# Tuning a nanobody against a mussel HEPN domain protein

The target was a DZIP3-like HEPN domain-containing protein from Mytilus, possibly a single domain of it, and the binder was a 118-residue nanobody. Every structure and binding outcome here was computed, not measured.

Target sequence: MATQDNLRCARCYMAIADVFSRIMQDLISMHGKTPHEVYELVMNDPTFFKPLNRTELNMVNALRKGTFENLDLSIIYKIFKHFKAVKFVPKPTNGWGKYPSENETNIGDDVERMRIARNRFCHKTRAITDEGEFDDFFTDFTNMCVRLDKQLNKNPIYGHQQAMETLKTTPLSTDQAERYLEARQKVEDLQGRSSNGDVRSG

Starting nanobody: QVQLQESGGGLVQAGGSLRLSCAGSGRSFSGYRLAWFRQAPGKEREFVSSINSDGSTTVYRDSVKGRFTIARDNAANAVYLQMNSLKPEDTAVYYCAARRVFFLYEYWGQGTQVTVSS

Predicted starting complex, target first:
Amino acid sequence: MATQDNLRCARCYMAIADVFSRIMQDLISMHGKTPHEVYELVMNDPTFFKPLNRTELNMVNALRKGTFENLDLSIIYKIFKHFKAVKFVPKPTNGWGKYPSENETNIGDDVERMRIARNRFCHKTRAITDEGEFDDFFTDFTNMCVRLDKQLNKNPIYGHQQAMETLKTTPLSTDQAERYLEARQKVEDLQGRSSNGDVRSG
Amino acid sequence: QVQLQESGGGLVQAGGSLRLSCAGSGRSFSGYRLAWFRQAPGKEREFVSSINSDGSTTVYRDSVKGRFTIARDNAANAVYLQMNSLKPEDTAVYYCAARRVFFLYEYWGQGTQVTVSS
Repeated sequence: MATQDNLRCARCYMAIADVFSRIMQDLISMHGKTPHEVYELVMNDPTFFKPLNRTELNMVNALRKGTFENLDLSIIYKIFKHFKAVKFVPKPTNGWGKYPSENETNIGDDVERMRIARNRFCHKTRAITDEGEFDDFFTDFTNMCVRLDKQLNKNPIYGHQQAMETLKTTPLSTDQAERYLEARQKVEDLQGRSSNGDVRSG
Repeated sequence: QVQLQESGGGLVQAGGSLRLSCAGSGRSFSGYRLAWFRQAPGKEREFVSSINSDGSTTVYRDSVKGRFTIARDNAANAVYLQMNSLKPEDTAVYYCAARRVFFLYEYWGQGTQVTVSS
């Protein structure tokens, strides 16, 4: 029963959950601090780690395995925004937490684009995306990936541009779409409660 | 504030062509993504095509690829939609829209009617 609008929404969320998280992992790695150094940075700052919920703290603790692979978009964004003095990436043109304009395309602006897209897709009342929103999404984020792949020195065949292009068109079963849309809904529920309702954040 | 005014709509037989224009006033289009949307009776408004601020990236809905061409002229403060090989399903009110801030088409024209007879 998945409509084309439902399938388009699922594809956008797959990009957010999978491709954007990998991009953010590459960006934090590019800075040069090791996973252990980031672990120490985070865990030496109670104003950062005490509000983290159990899932977020588990991701941070996994940094001791020596890899950024377990961090998602949300926790890496929080690290970038909180630890401004480290300068993991260039600051967004309008500042952290703001909307970039069409012409503002530094790395920080693109990080904000990813945050805004995640929030938009997690807050949708219905899991539907019309053709125009879908095309704008994949155009905007494929162009972002072109910019970021250059900054990350990615081979075009294995870069994030290719991942986005493949994701836009790869056959998607109804079962796959449903799983991603359910995962999206769980993120929305946690955002509605994360200020008070989970294990540590309250 | 940007104001948008569409023109160029009308009645045309299937297979024919029309060229829509959208003139901007009040402020330059130079920092904006520009787009055409359309709405047929009883249907939701749908995206047709967009063009980024310097014209280097164009996007088309699948059903119009190869038939429609979007173009902009920043010196004239205008955006155009050349519509060739028109079909009855292209019948709709066509709207011009402008986006400066990510995800937000803030400015819209009042629309121009395109009717394609079989």

Numbering is sequential along each chain, not an antibody scheme. The starting nanobody lay across a helical surface and its neighbouring loops. In CDR3, its Phe102 rested against target Arg113, Ile116, Asp140 and Phe141, and its Phe103 against target Ile116, Ala117 and Arg120. Binder Arg33 and Arg99 formed salt bridges within an acidic patch made of target Glu102, Asp136 and Asp140, while the framework covered target Glu131 and Gly132.

Each mutant was built on, and compared with, the best design so far, called the baseline.

## Mutant 1: glycine in place of Phe102

This CDR3 substitution was expected to enhance affinity. The phenylalanine's packing disappeared, as did its backbone hydrogen bond to target Pro100, and glycine only grazed target Asp140. However, binder Gly31 and Ser53 gained hydrogen bonds to target Glu102, while binder Arg99 and Arg100 lost their links to it. Removing the ring probably let the loops settle differently. This became the baseline.

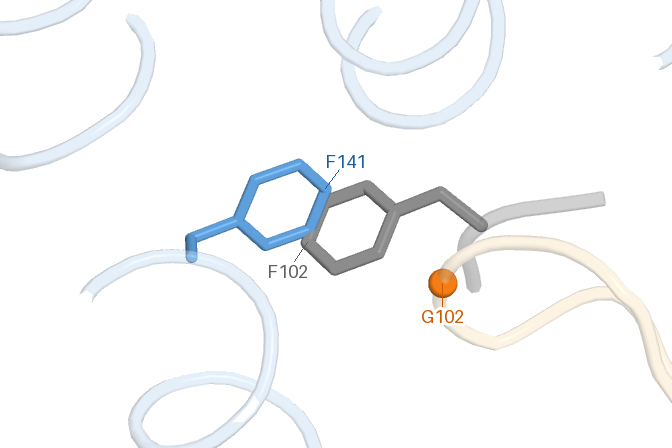
Glycine in place of Phe102 near target Phe141, with the old binder laid onto the new pose; old side chains are gray, new ones orange and target residues blue. Only one of the repeated predictions is pictured each time, with dashes for its possible hydrogen bonds; the description keeps to bonds found in a majority of the models.

## Mutant 2: aspartate in place of Phe103

The modelled interface deteriorated sharply, leaving no reliable pose. In the baseline, this CDR3 ring nestled against target Phe121, Glu133 and Phe137. Aspartate would remove that aromatic packing and bring a negative charge near a glutamate, a likely double penalty.

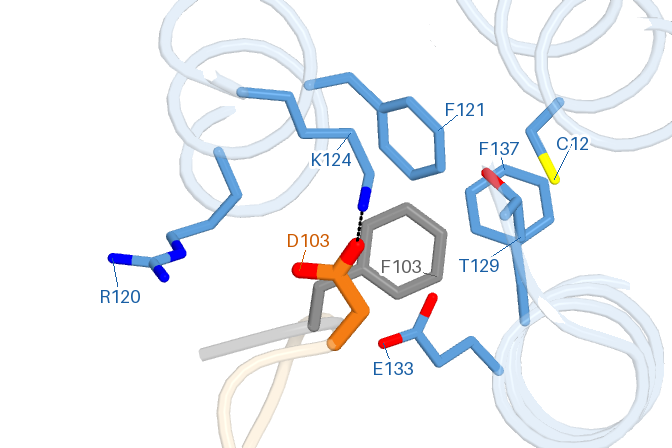
Aspartate in place of Phe103, with target Phe121, Glu133 and Phe137.

## Mutant 3: alanine in place of Gly31, asparagine in place of Gly102

Together these were expected to reduce affinity severely, and the binder could not be placed with confidence. Its Gly31, in CDR1, had made a backbone hydrogen bond with target Glu102, while its Gly102 had hardly any contact. Either new side chain might have disturbed a loop, but their effects could not be separated.

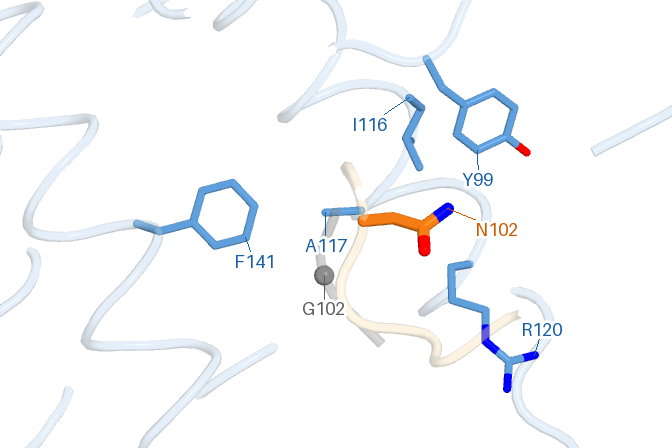
Asparagine in place of Gly102, laid onto the earlier pose near target Ile116, Ala117 and Phe141.

## Mutant 4: lysine in place of Arg99

Lysine here was expected to hurt badly, and the docking became uncertain. This CDR3 arginine had bridged target Asp136 and Asp140. Since lysine keeps the charge, the reach and broad hydrogen-bonding edge of the guanidinium group probably mattered.

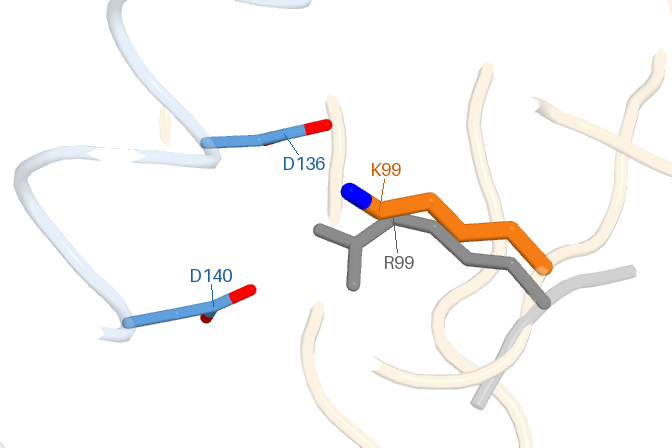
Lysine in place of Arg99, with target Asp136 and Asp140.

## Mutant 5: threonine in place of Gly31

The modelled interface deteriorated greatly, with no dependable binding mode. Glycine had met target Glu102 backbone to backbone. That close approach may leave no room for a side chain, or may need a conformation that glycine adopts most easily.

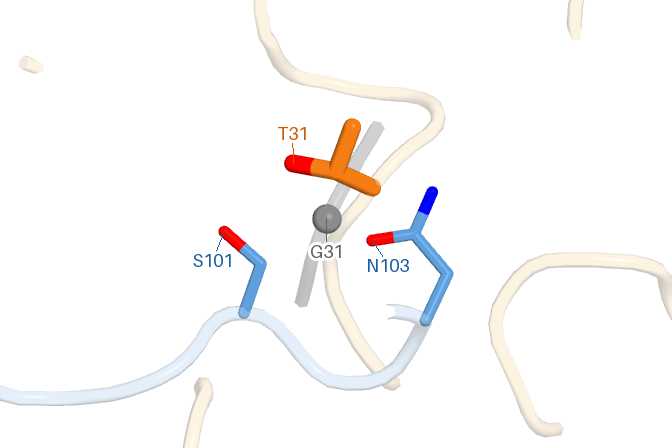
Threonine in place of Gly31, with target Ser101 and Asn103.

## Mutant 6: serine in place of Gly31, lysine in place of Arg100

This pair was expected to reduce affinity steeply and gave no trustworthy pose. Both positions had faced the same target loop, the glycine bonding to Glu102 and the CDR3 arginine lying against Tyr99 and Ser101. This mutant alone could not assign the loss to either substitution.

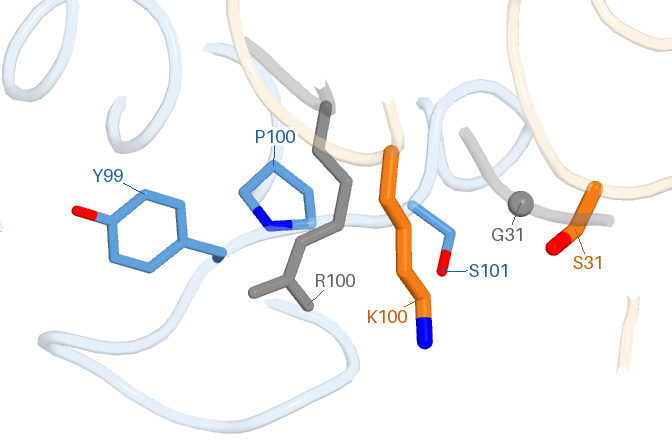
Lysine in place of Arg100 and serine in place of Gly31, with target Tyr99, Pro100 and Ser101.

## Mutant 7: tyrosine in place of Asn52

This CDR2 substitution was expected to hurt. Asparagine had only brushed target Glu102, whereas tyrosine leaned on it and hydrogen-bonded to target Asp140 and Asn143. But the pose shifted, breaking the backbone bond from binder Gly31 and a salt bridge between binder Glu44 and target Arg126. The local gains apparently did not repay that displacement.

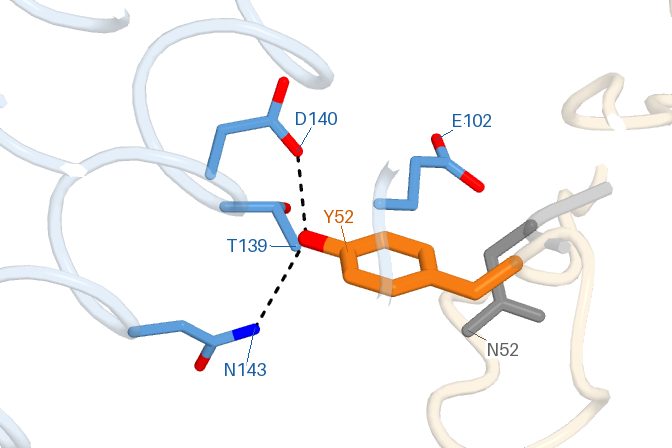
Tyrosine in place of Asn52, with target Glu102, Asp140 and Asn143.

## Mutant 8: lysine in place of Arg100

On its own, this substitution made the modelled interface deteriorate severely, and no convincing pose remained. It could therefore account for mutant 6 without the serine. Arginine had contributed packing against target Tyr99 and Ser101, not a salt bridge, so its length and flat tip may have counted for more than its charge.

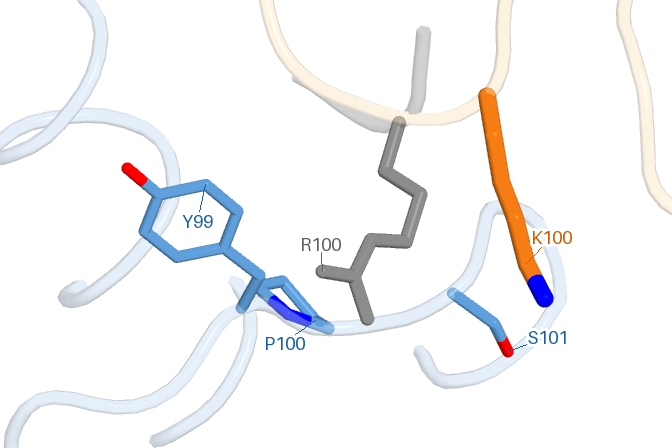
Lysine in place of Arg100, with target Tyr99, Pro100 and Ser101.

## Mutant 9: asparagine in place of Ser53

Affinity was expected to fall substantially, and the binder's position became unreliable. This CDR2 serine had sat against target Glu102, hydrogen-bonding through both backbone and side chain. Asparagine is also polar, but probably could not reproduce the hydroxyl's short-range geometry.

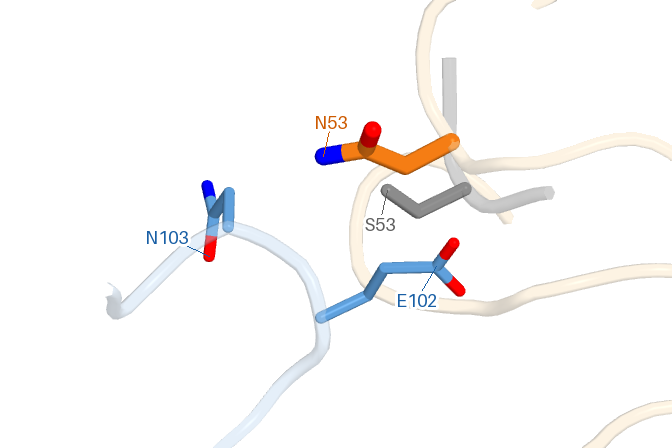
Asparagine in place of Ser53, with target Glu102 and Asn103.

## Mutant 10: glutamate in place of Arg99, leucine in place of Tyr105

These CDR3 substitutions were expected to hurt greatly, and no credible complex emerged. The tyrosine had only skimmed target Asp136, whereas the arginine had paired with both that residue and target Asp140. Charge reversal beside those aspartates was the likelier cause, although leucine was never tested alone.

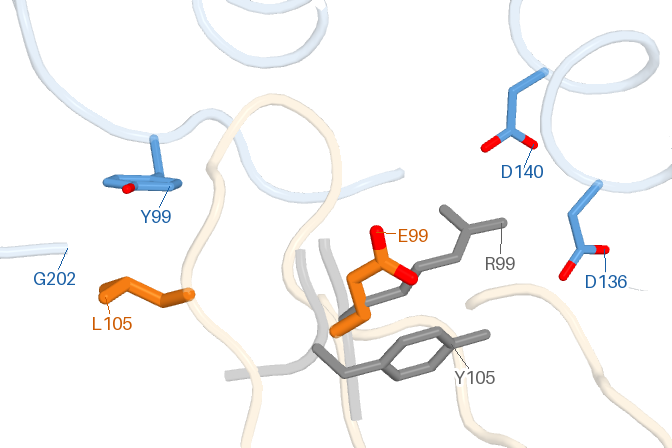
Glutamate in place of Arg99 and leucine in place of Tyr105, laid onto the earlier pose near target Asp136 and Asp140.

## Mutant 11: phenylalanine in place of Arg33

The modelled interface deteriorated drastically, with no secure pose. This CDR1 arginine had formed salt bridges with target Glu102 and Asp136. A neutral ring cannot replace them and would probably leave those carboxylates covered but without a partner.

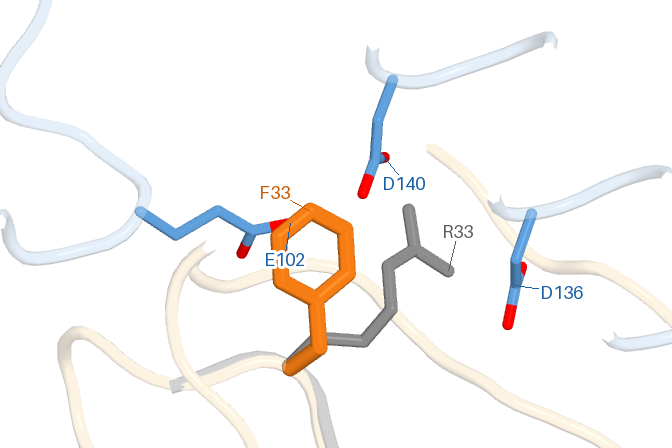
Phenylalanine in place of Arg33, laid onto the earlier pose near target Glu102, Asp136 and Asp140.

## Mutant 12: glycine in place of Ser53, leucine in place of Arg99

The combination was expected to reduce affinity sharply and left the pose unresolved. It removed both the hydroxyl bonded to target Glu102 and the charge paired with target Asp136 and Asp140. Either loss might have been enough.

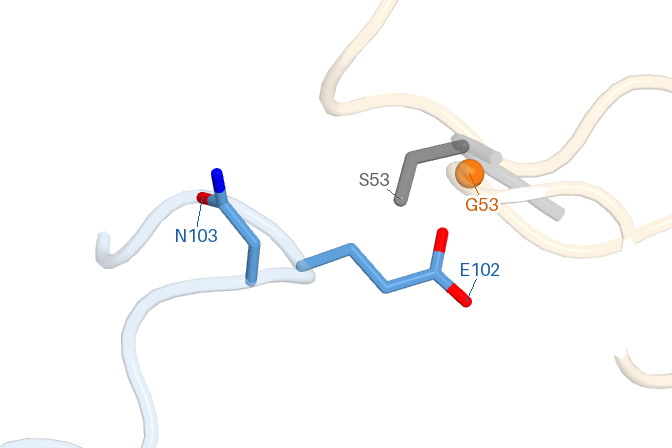
Glycine in place of Ser53, with target Glu102 and Asn103.

## Mutant 13: aspartate in place of Leu104

This CDR3 substitution was expected to enhance affinity greatly. Leucine had simply rested against target Tyr99 and Arg120. Aspartate kept those contacts, added a hydrogen bond to the tyrosine and a salt bridge to the arginine, and touched target Ile116. Framework Phe37 and Phe47 also came against target Glu133 as binder Phe103 left it.

The aspartate probably succeeded because its neighbours offered a hydroxyl and a positive charge, which leucine could not exploit. It joined Gly102 in the baseline.

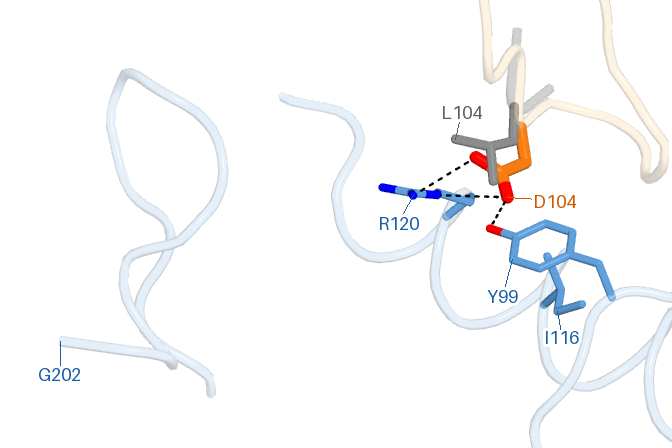
Aspartate in place of Leu104, with target Tyr99, Ile116 and Arg120.

## Mutant 14: lysine in place of Arg33

Lysine at this position was expected to help. Arginine had paired with target Glu102 and Asp136, whereas lysine paired with target Asp136 and Asp140. Unlike phenylalanine, it preserved the positive charge, and its compact tip may have fitted better between the aspartates. Lys33 was carried forward.

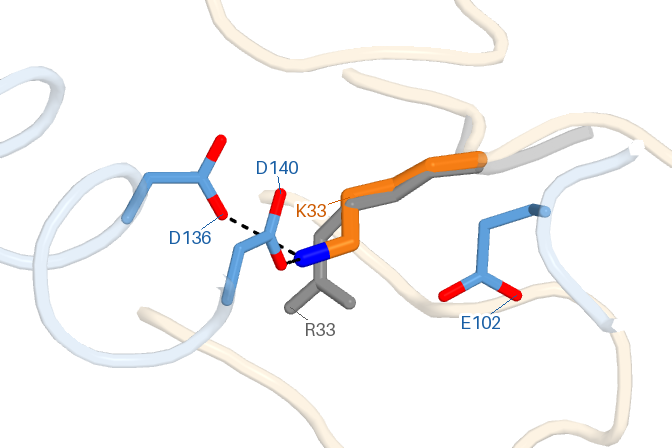
Lysine in place of Arg33, with target Glu102, Asp136 and Asp140.

## Mutant 15: leucine in place of Arg100

The modelled interface deteriorated by a wide margin. Leucine made a backbone hydrogen bond with target Glu102 but lost arginine's packing along target Tyr99, Pro100 and Ser101. Binder Val101 and Phe103 changed partners, and binder Asp104 lost its hydrogen bond to target Tyr99. The arginine thus seemed to help position the rest of CDR3.

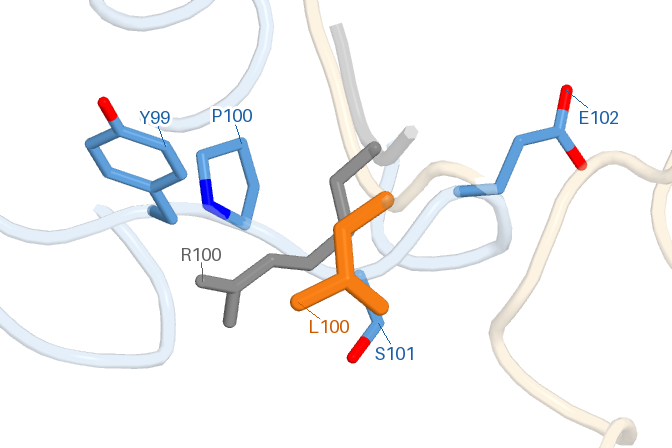
Leucine in place of Arg100, with target Tyr99, Pro100, Ser101 and Glu102.

## Mutant 16: isoleucine in place of Lys33, serine in place of Arg100

This pairing was expected to hurt severely and yielded no believable pose. Isoleucine could not form lysine's salt bridges with target Asp136 and Asp140, and serine was probably too short to cover target Tyr99 through Ser101. Both fitted earlier losses at these positions, though neither was isolated.

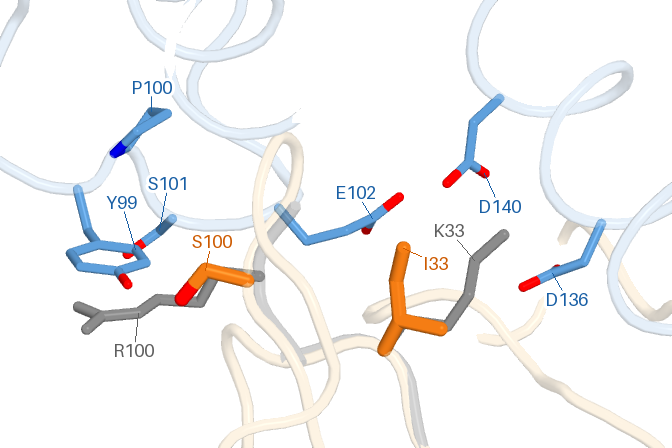
Serine in place of Arg100 and isoleucine in place of Lys33, laid onto the earlier pose near target Tyr99, Ser101, Asp136 and Asp140.

## Mutant 17: isoleucine in place of Val101, proline in place of Gly102

With these CDR3 substitutions, the modelled interface improved. Isoleucine kept valine's contacts with target Pro100, Arg113, Ile116 and Ala117 and also reached target Tyr99. Where glycine had made only glancing contact, proline settled against target Phe137, Asp140 and Phe141. Binder Arg61 gained a salt bridge to target Asp130, while binder Asp104 drew away from target Ile116.

Modest added bulk, and perhaps a stiffer loop, could explain the gain, but neither substitution could be credited alone. Both were kept.

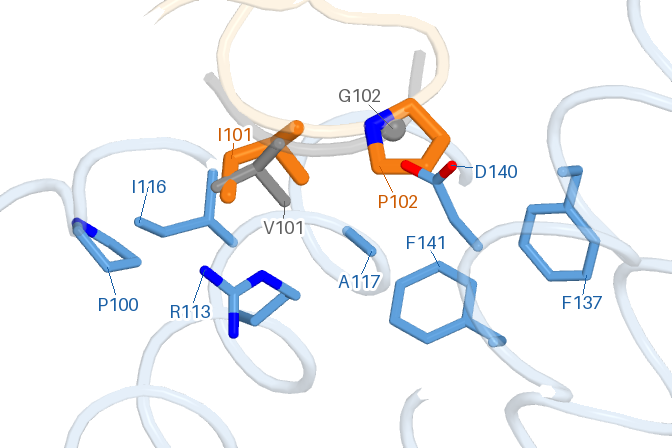
Isoleucine in place of Val101 and proline in place of Gly102, with target Pro100, Ile116, Phe137 and Phe141.

## What the target wants from a binder

Mutant 17 was the best design overall, carrying Lys33, Ile101, Pro102 and Asp104. Its interface was predicted with confidence, and it was expected to bind far better than the starting nanobody.

Final nanobody: QVQLQESGGGLVQAGGSLRLSCAGSGRSFSGYKLAWFRQAPGKEREFVSSINSDGSTTVYRDSVKGRFTIARDNAANAVYLQMNSLKPEDTAVYYCAARRIPFDYEYWGQGTQVTVSS

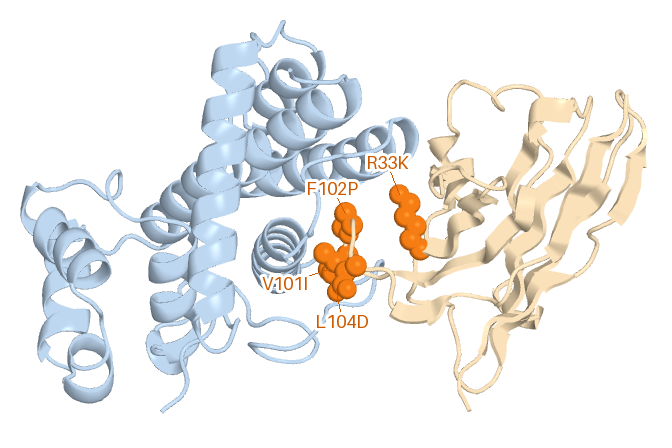
The final complex, with the target pale blue, the binder pale orange and side chains that differ from the start as orange spheres.

The predictions favored positive charge facing target Asp136 and Asp140, supplied by lysine at binder position 33 and arginine at 99. Along the target loop from Tyr99 to Glu102, they favored binder Gly31 for a close backbone approach, Ser53 for its small hydroxyl and Arg100 for extended packing.

On the helical surface, the preferred CDR3 had an aliphatic residue at 101, a compact one at 102 and phenylalanine at 103, against target Phe121 and Phe137. The largest predicted gain came from aspartate at binder position 104, beside target Tyr99 and Arg120.

The predictions argued against neutral or acidic replacements at 33 and 99, a side chain at 31, a bulky ring at 52 or 102, and an acid at 103. They also warned against treating lysine and arginine as interchangeable, since the same swap was expected to help at 33 and to hurt badly at 99 and 100.